# Design review: a minibinder against a Pseudomonadota tautomerase

The starting design was an 85-residue minibinder that sat against a tautomerase from Pseudomonadota through one strand and one helix.

Target sequence: MPVVTVRILKEDTTAEQKAQVINGITQVLETALGKDPAKIIVMIDEVEPENMGVGGQSIIERRKSS

Starting binder sequence: GNVTIVIRHEGKTVTVTVRYEDENGVSVKTVTVQAEKESDIDMKVDAEAESKRQVRELLYRAALIALGDKALADAVMEKMRDFLQ

In silico complex, binder last:
């Protein structure tokens, strides 16, 4: 049973947009591996900007430096 | 056998790891490519593939989605070419 986990920064992504991502990834696995879409698991994990950091700075801090 | 693909962004550096199990055991390779802009996407694919051809197809399509850049996906495939032949 294929499992895909996608982790993204939380922004204004709608439930409809997430459904489109899940469907697109499901189609990729069906096309590439011939797997039954009903047996493909896709999970989206959204991370708040204050909960993600690079080089010791949160995403919020890095955006101020850009 | 079992295949795991991990695509991870660390600023502009993208790390791609492919782990594939077959009759000869487990093979793992990690490559890096440099993106022009930062991204926050991490993707992990756990699946079963019947051939290296299927692993190549999966990697390419996963890279296209995760990187959003065909040139970067092509670079990943070139770096993985001998590993997945």

The binder's fourth strand ran alongside a target strand, with binder Asp42, Lys44 and Asp46 making backbone hydrogen bonds to target Arg7, Thr5 and Val3. Binder Ile41, Met43 and Val45 rested against target Ile8, Val6 and Val4. The binder's first helix lay along the target helix, from target Ile25 to Leu33.

All structures here were modelled, so every effect on binding is a prediction rather than a measurement.

## Ala62 to Met

The first candidate changed binder Ala62, a helix residue that only grazed target Val28, to Met. Due to this substitution, the predicted interaction was greatly reinforced, and the candidate became the working design.

Met62 reached target Ile25, Val28 and Leu29. Its long, flexible side chain probably filled hydrophobic space that alanine had left open. Nearby, binder Arg61 traded packing against target Thr31 for a hydrogen bond to it, and binder Ile65 lost contact with target Val28.

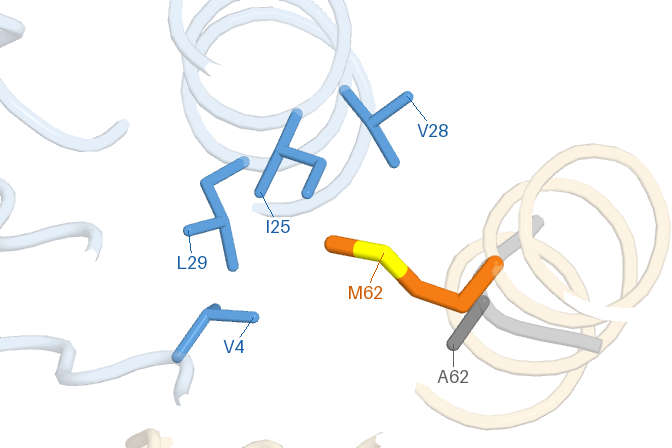
Binder Ala62 (gray) to Met (orange), with target Val4, Ile25, Val28 and Leu29 in blue. Throughout, dashed lines are the polar contacts of just the one model drawn; the text counts only contacts that most of the models share.

## Arg61 to Gly

Binder Arg61, which lay against target Val28 and hydrogen-bonded to Thr31, was changed to Gly. As I read the prediction, this was a non-event for binding, and the working design kept Arg61.

Gly61 scarcely reached target Val28, and binder Glu48 lost its bond to target Lys35. However, binder Met43, Leu58 and Ile65 gained packing against target Ile25, Leu29 and Gly24, respectively, which may have offset the losses.

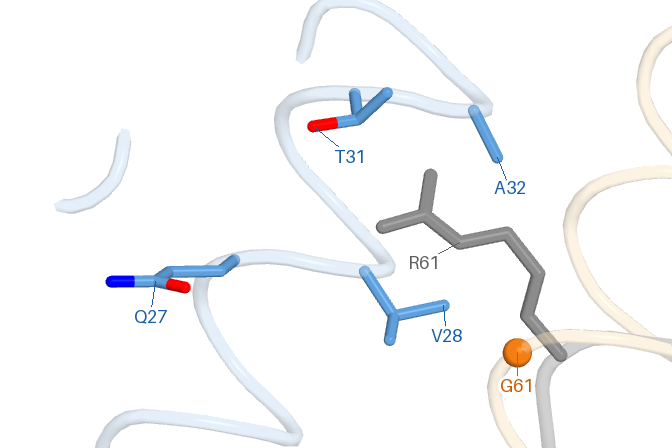
Binder Arg61 to Gly, with target Gln27, Val28, Thr31 and Ala32.

## Arg61 to Phe

The same binder arginine, with its contacts to target Val28 and Thr31, was next changed to Phe. With this substitution made, binding was expected to be far poorer, and the candidate was set aside.

Phe61 still met target Val28 but could not hydrogen-bond to Thr31, and binder Met62 lost its packing against target Ile25 and Leu29. Since glycine had given up the same bond without apparent cost, the likelier problem was a rigid ring disturbing the fit of the neighbouring methionine.

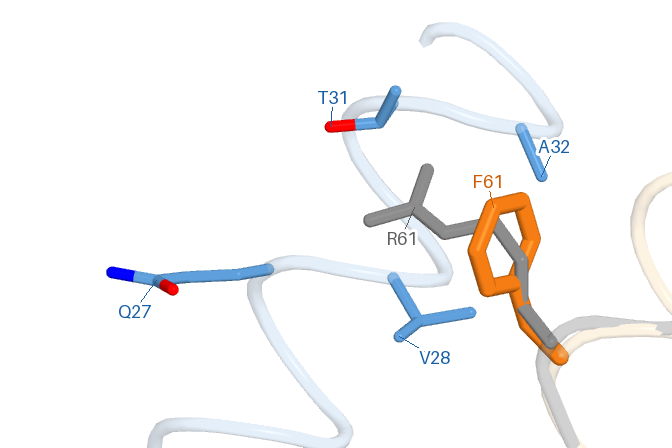
Binder Arg61 to Phe, with target Gln27, Val28, Thr31 and Ala32.

## Leu58 to Tyr

Binder Leu58, a helix residue in light contact with target Val28, Leu29, Ala32 and Leu33, was changed to Tyr. When tyrosine was introduced, the modelled complex was much weaker, so Leu58 stayed.

Tyr58 settled against target Leu33, and the contacts alone did not explain the drop. A large ring with a polar tip may have been hard to accommodate between the two helices.

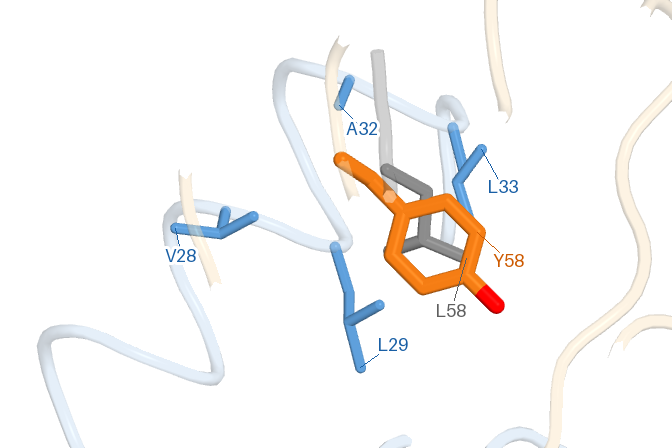
Binder Leu58 to Tyr, with target Val28, Leu29, Ala32 and Leu33.

## Asp40 to Glu and Val45 to Gly

On the binder's fourth strand, Asp40 became Glu and Val45 became Gly. Asp40 had touched target Leu9 and Met52, close to the like charge of target Glu11, while Val45 had rested on target Val4. What the pair did to predicted binding was weaken it severely, and neither substitution was kept.

The candidate could not be placed reliably on the target, so its contacts were unknown. Glycine removes a hydrophobic side chain and tends to destabilize strands, making it a plausible cause, but the two effects were not separated.

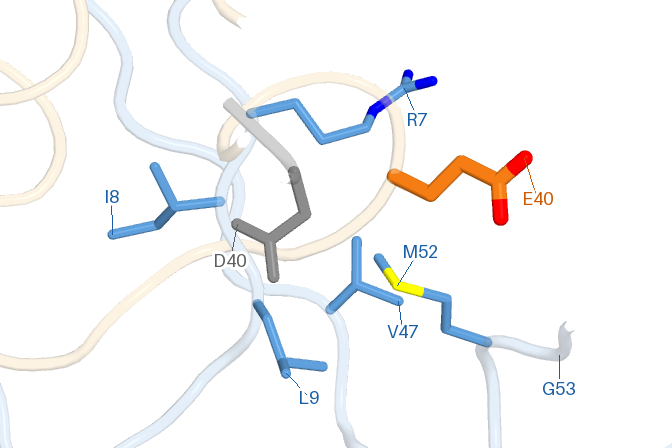
Binder Asp40 to Glu, overlaid on the earlier design's placement, with target Arg7, Ile8, Leu9 and Met52.

## Glu48 to Arg and Leu58 to Ala

Binder Glu48 had a backbone hydrogen bond to target Lys35, and binder Leu58 brushed the target helix. Glu48 to Arg with Leu58 to Ala in the binder: likely on par with the working design, which stayed unchanged.

Arg48 kept the backbone bond, Ala58 met target Leu33, and binder Met43 gained contact with target Ile25. Position 58 seemed to tolerate a smaller side chain more readily than a larger one, at least in this pairing.

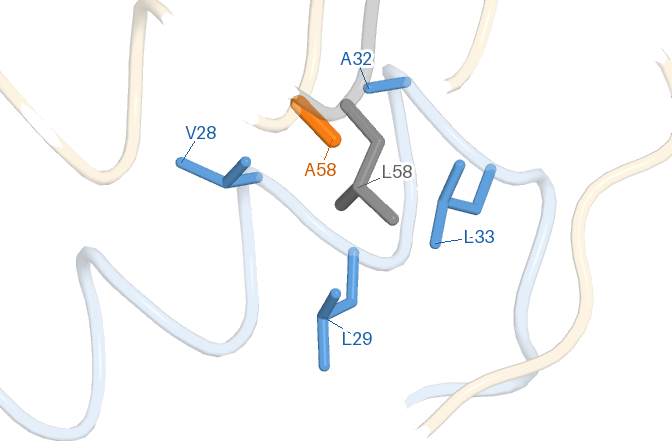
Binder Leu58 to Ala, with target Val28, Leu29, Ala32 and Leu33.

## Gln54 to Asp

Binder Gln54, a helix residue lying against target Leu33, was changed to Asp. The computed interaction was undisturbed by this substitution, and Gln54 was retained.

Asp54 also touched target Leu33, suggesting that this contact did not require glutamine. Binder Asp40 no longer sat close to target Glu11, with no evident benefit.

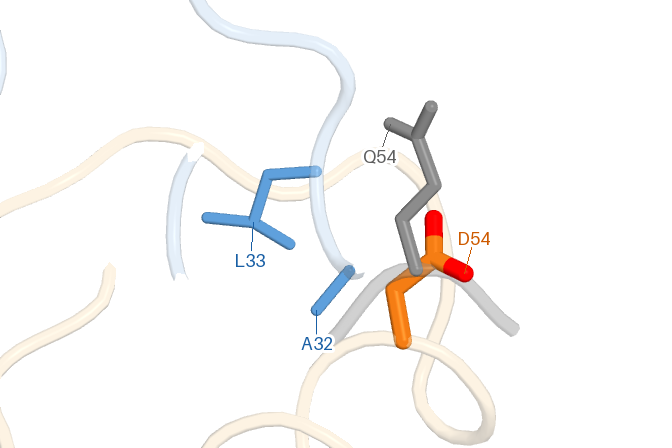
Binder Gln54 to Asp, with target Ala32 and Leu33.

## Glu48 to Ser

Binder Glu48, linked to target Lys35 by a backbone hydrogen bond, was changed to Ser. The way I saw it, this made no real difference to predicted binding, and it was not carried forward.

Ser48 kept the backbone bond and added a hydrogen bond to target Lys35. Such polar contacts compete with water, which may be why the addition counted for little.

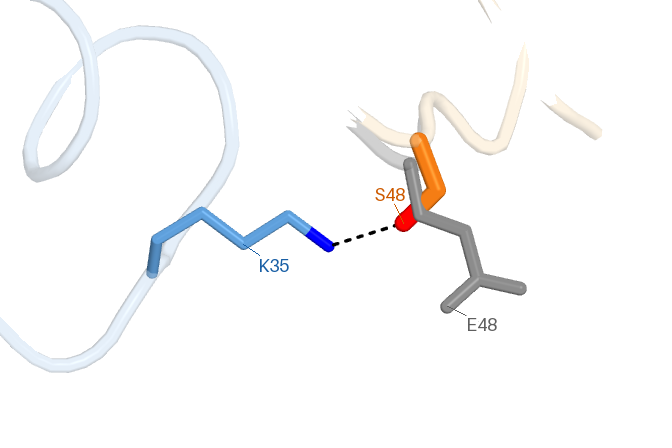
Binder Glu48 to Ser, with target Lys35.

## Asp40 to Tyr

Binder Asp40, which touched target Leu9 and Met52 near the negative charge of Glu11, was changed to Tyr. With this substitution made, binding to the target was likely to be better. Tyr40 joined Met62 in the working design.

Tyr40 formed a backbone hydrogen bond with target Leu9 and lay against Leu9, Met52 and Val54. The aromatic ring probably suited this hydrophobic patch better than a short carboxylate. Relief of charge repulsion may have contributed, although earlier candidates had lost that close approach without improving.

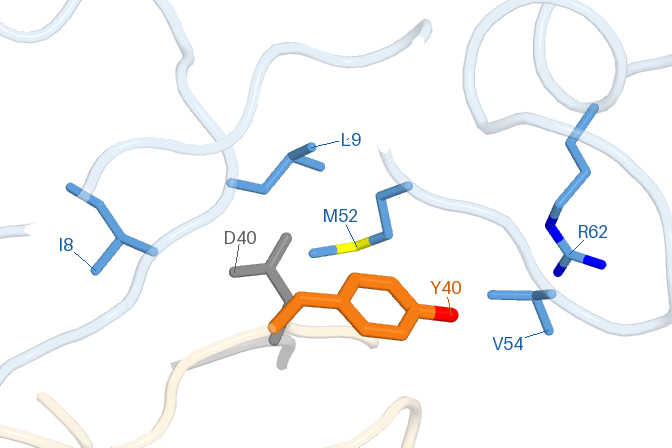
Binder Asp40 to Tyr, with target Ile8, Leu9, Met52, Val54 and Arg62.

## Ala49 to Leu and Leu58 to Tyr

Binder Ala49, on the fourth strand, became Leu, and binder Leu58 became Tyr. The alanine had only grazed target Leu33, while the leucine now rested against it. When the pair was introduced, the predicted complex was far weaker, and both substitutions were dropped.

No dependable bound arrangement emerged. Crowding around target Leu33 would fit the earlier result for Tyr58 alone, though the part played by Leu49 remained unknown.

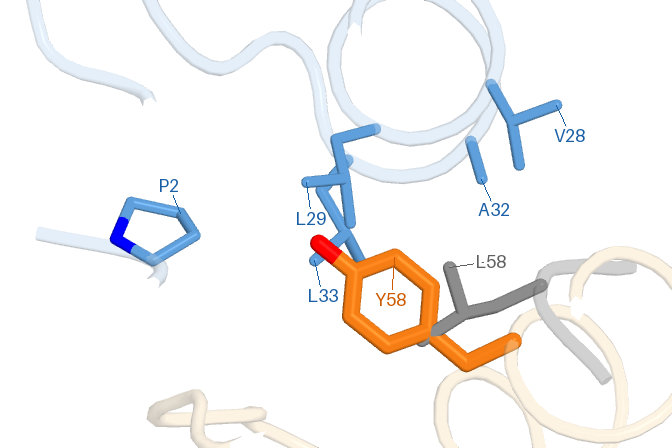
Binder Leu58 to Tyr, with target Pro2, Val28, Leu29, Ala32 and Leu33.

## Glu48 to Ser alongside Tyr40

Binder Glu48, still making its backbone bond to target Lys35, was again changed to Ser, now with Tyr40 present. What this did to modelled binding was leave it as it was, and Glu48 remained.

Serine again kept the backbone bond and added a hydrogen bond to target Lys35. The change at the other end of the binder strand had apparently not made that contact more valuable.

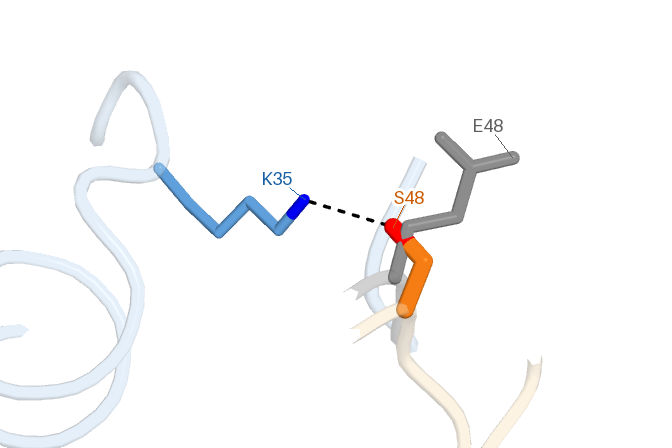
Binder Glu48 to Ser, shown beside target Lys35.

## Met43 to Asn and Glu48 to Gln

Binder Met43 bridged target Val6 on the strand and Ile25 on the helix, while binder Glu48 held its backbone bond to target Lys35. Met43 to Asn with Glu48 to Gln: likely a far poorer binder than the working design, and not adopted.

Gln48 kept the bond, but Asn43 only skimmed target Val4, Thr5 and Val6. Binder Ile41 and Met62 lost contact with target Val6 and Leu29, respectively, although binder Ala47 gained contact with target Pro2. Given the tolerance seen at position 48, a short polar residue in the hydrophobic interface was the likelier cause, but Asn43 was never tried alone.

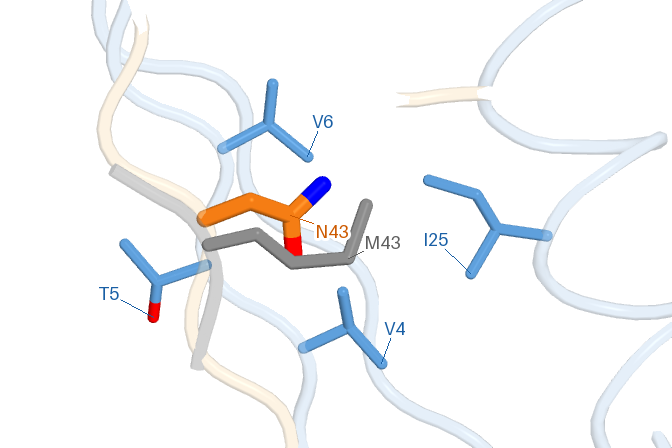
Binder Met43 to Asn, with target Val4, Thr5, Val6 and Ile25.

## Glu48 to Lys

Binder Glu48 was changed to Lys, reversing the charge of the residue bonded to target Lys35. The predicted interaction was undisturbed by the reversal, and the working design stood.

Lys48 made the same backbone hydrogen bond, suggesting that charge attraction contributed little here.

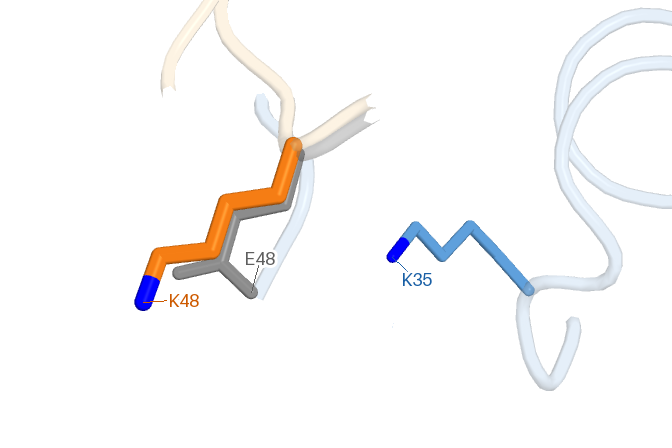
Binder Glu48 to Lys, with target Lys35.

## Glu48 to Met

Binder Glu48, with its backbone link to target Lys35, was then changed to nonpolar Met. To my eye, this was a non-event for computed binding, and it was not kept.

Met48 preserved the link. A bond made through the backbone would explain why such different side chains fared alike.

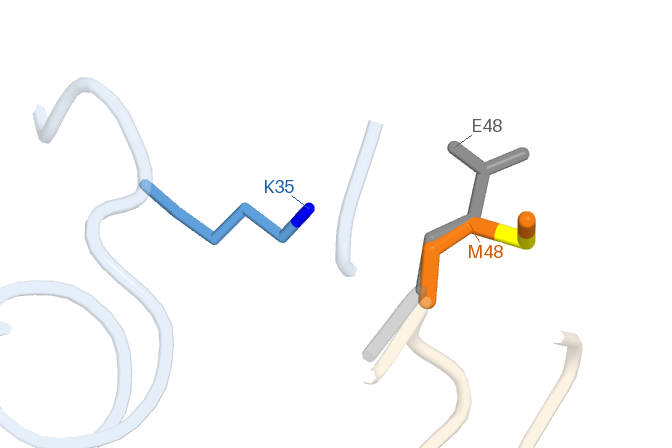
Binder Glu48 to Met, with target Lys35.

## Glu10 to Ile and Asp42 to Glu

Binder Glu10, on the first strand and without lasting target contact, became Ile. Binder Asp42, paired through its backbone with target Arg7, became Glu. With both substitutions made, binding was expected to be better, and both entered the working design.

Ile10 lightly touched target Val54, and Glu42 kept the backbone pairing. These small changes did not clearly explain the gain. Isoleucine may have steadied its strand, or the longer glutamate may have better complemented target Arg7, but neither could be credited alone.

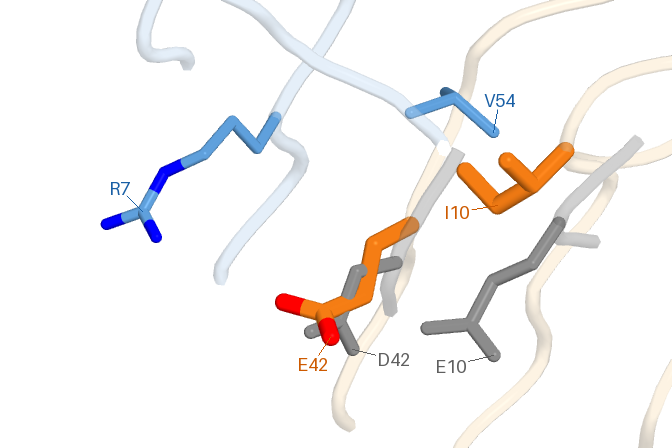
Binder Asp42 to Glu and Glu10 to Ile, with target Arg7 and Val54.

## Asp46 to Leu and Arg61 to Lys

Binder Asp46, backbone-paired with target Val3, became Leu. Binder Arg61, which touched target Val28 and hydrogen-bonded to Thr31, became Lys. When these were introduced, the modelled complex was about as tight as before, and neither was carried forward.

Leu46 kept the backbone pairing, while Lys61 stayed against target Val28 without bonding to Thr31. As with glycine at this position, that bond appeared dispensable.

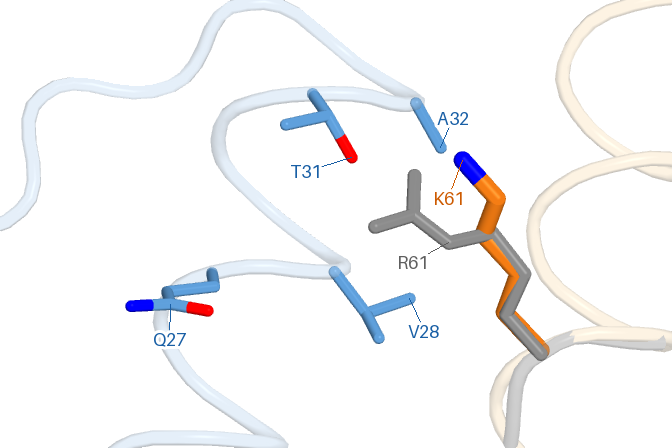
Binder Arg61 to Lys, with target Gln27, Val28, Thr31 and Ala32.

## The design with Ile10, Tyr40, Glu42 and Met62

The best design overall carried Glu10 to Ile, Asp40 to Tyr, Asp42 to Glu and Ala62 to Met. It was predicted to bind far better than the starting design, and its interface was modelled with confidence.

Final binder sequence: GNVTIVIRHIGKTVTVTVRYEDENGVSVKTVTVQAEKESYIEMKVDAEAESKRQVRELLYRMALIALGDKALADAVMEKMRDFLQ

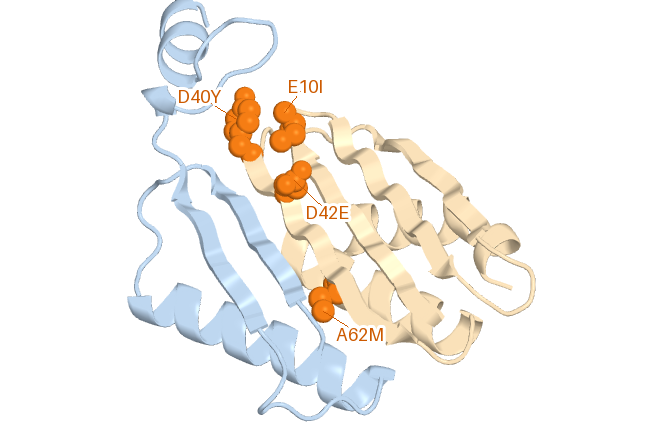
The whole final complex, with the target pale blue, the binder pale orange and the side chains that differ from the start as orange spheres.

## What the target wants from a binder

The predictions favored a binder strand paired with the target backbone from Val3 to Leu9, supported by hydrophobic side chains at binder positions 41, 43 and 45. They also favored a long, flexible nonpolar residue at binder position 62, where Met met target Ile25, Val28 and Leu29. At binder position 40 they preferred aromatic Tyr, which in the final design covered target Leu9, Met52 and Ile59. Binder Ile10 and Glu42 were favored as a pair.

Binder position 48 accepted varied side chains, and positions 46 and 54 each tolerated the one alternative tried. Adding a hydrogen bond to target Lys35 or losing one to Thr31 appeared to matter little. The predictions argued against bulky rings at binder positions 58 and 61 and, less directly because the evidence came from paired substitutions, against a short polar residue at 43 or glycine at 45.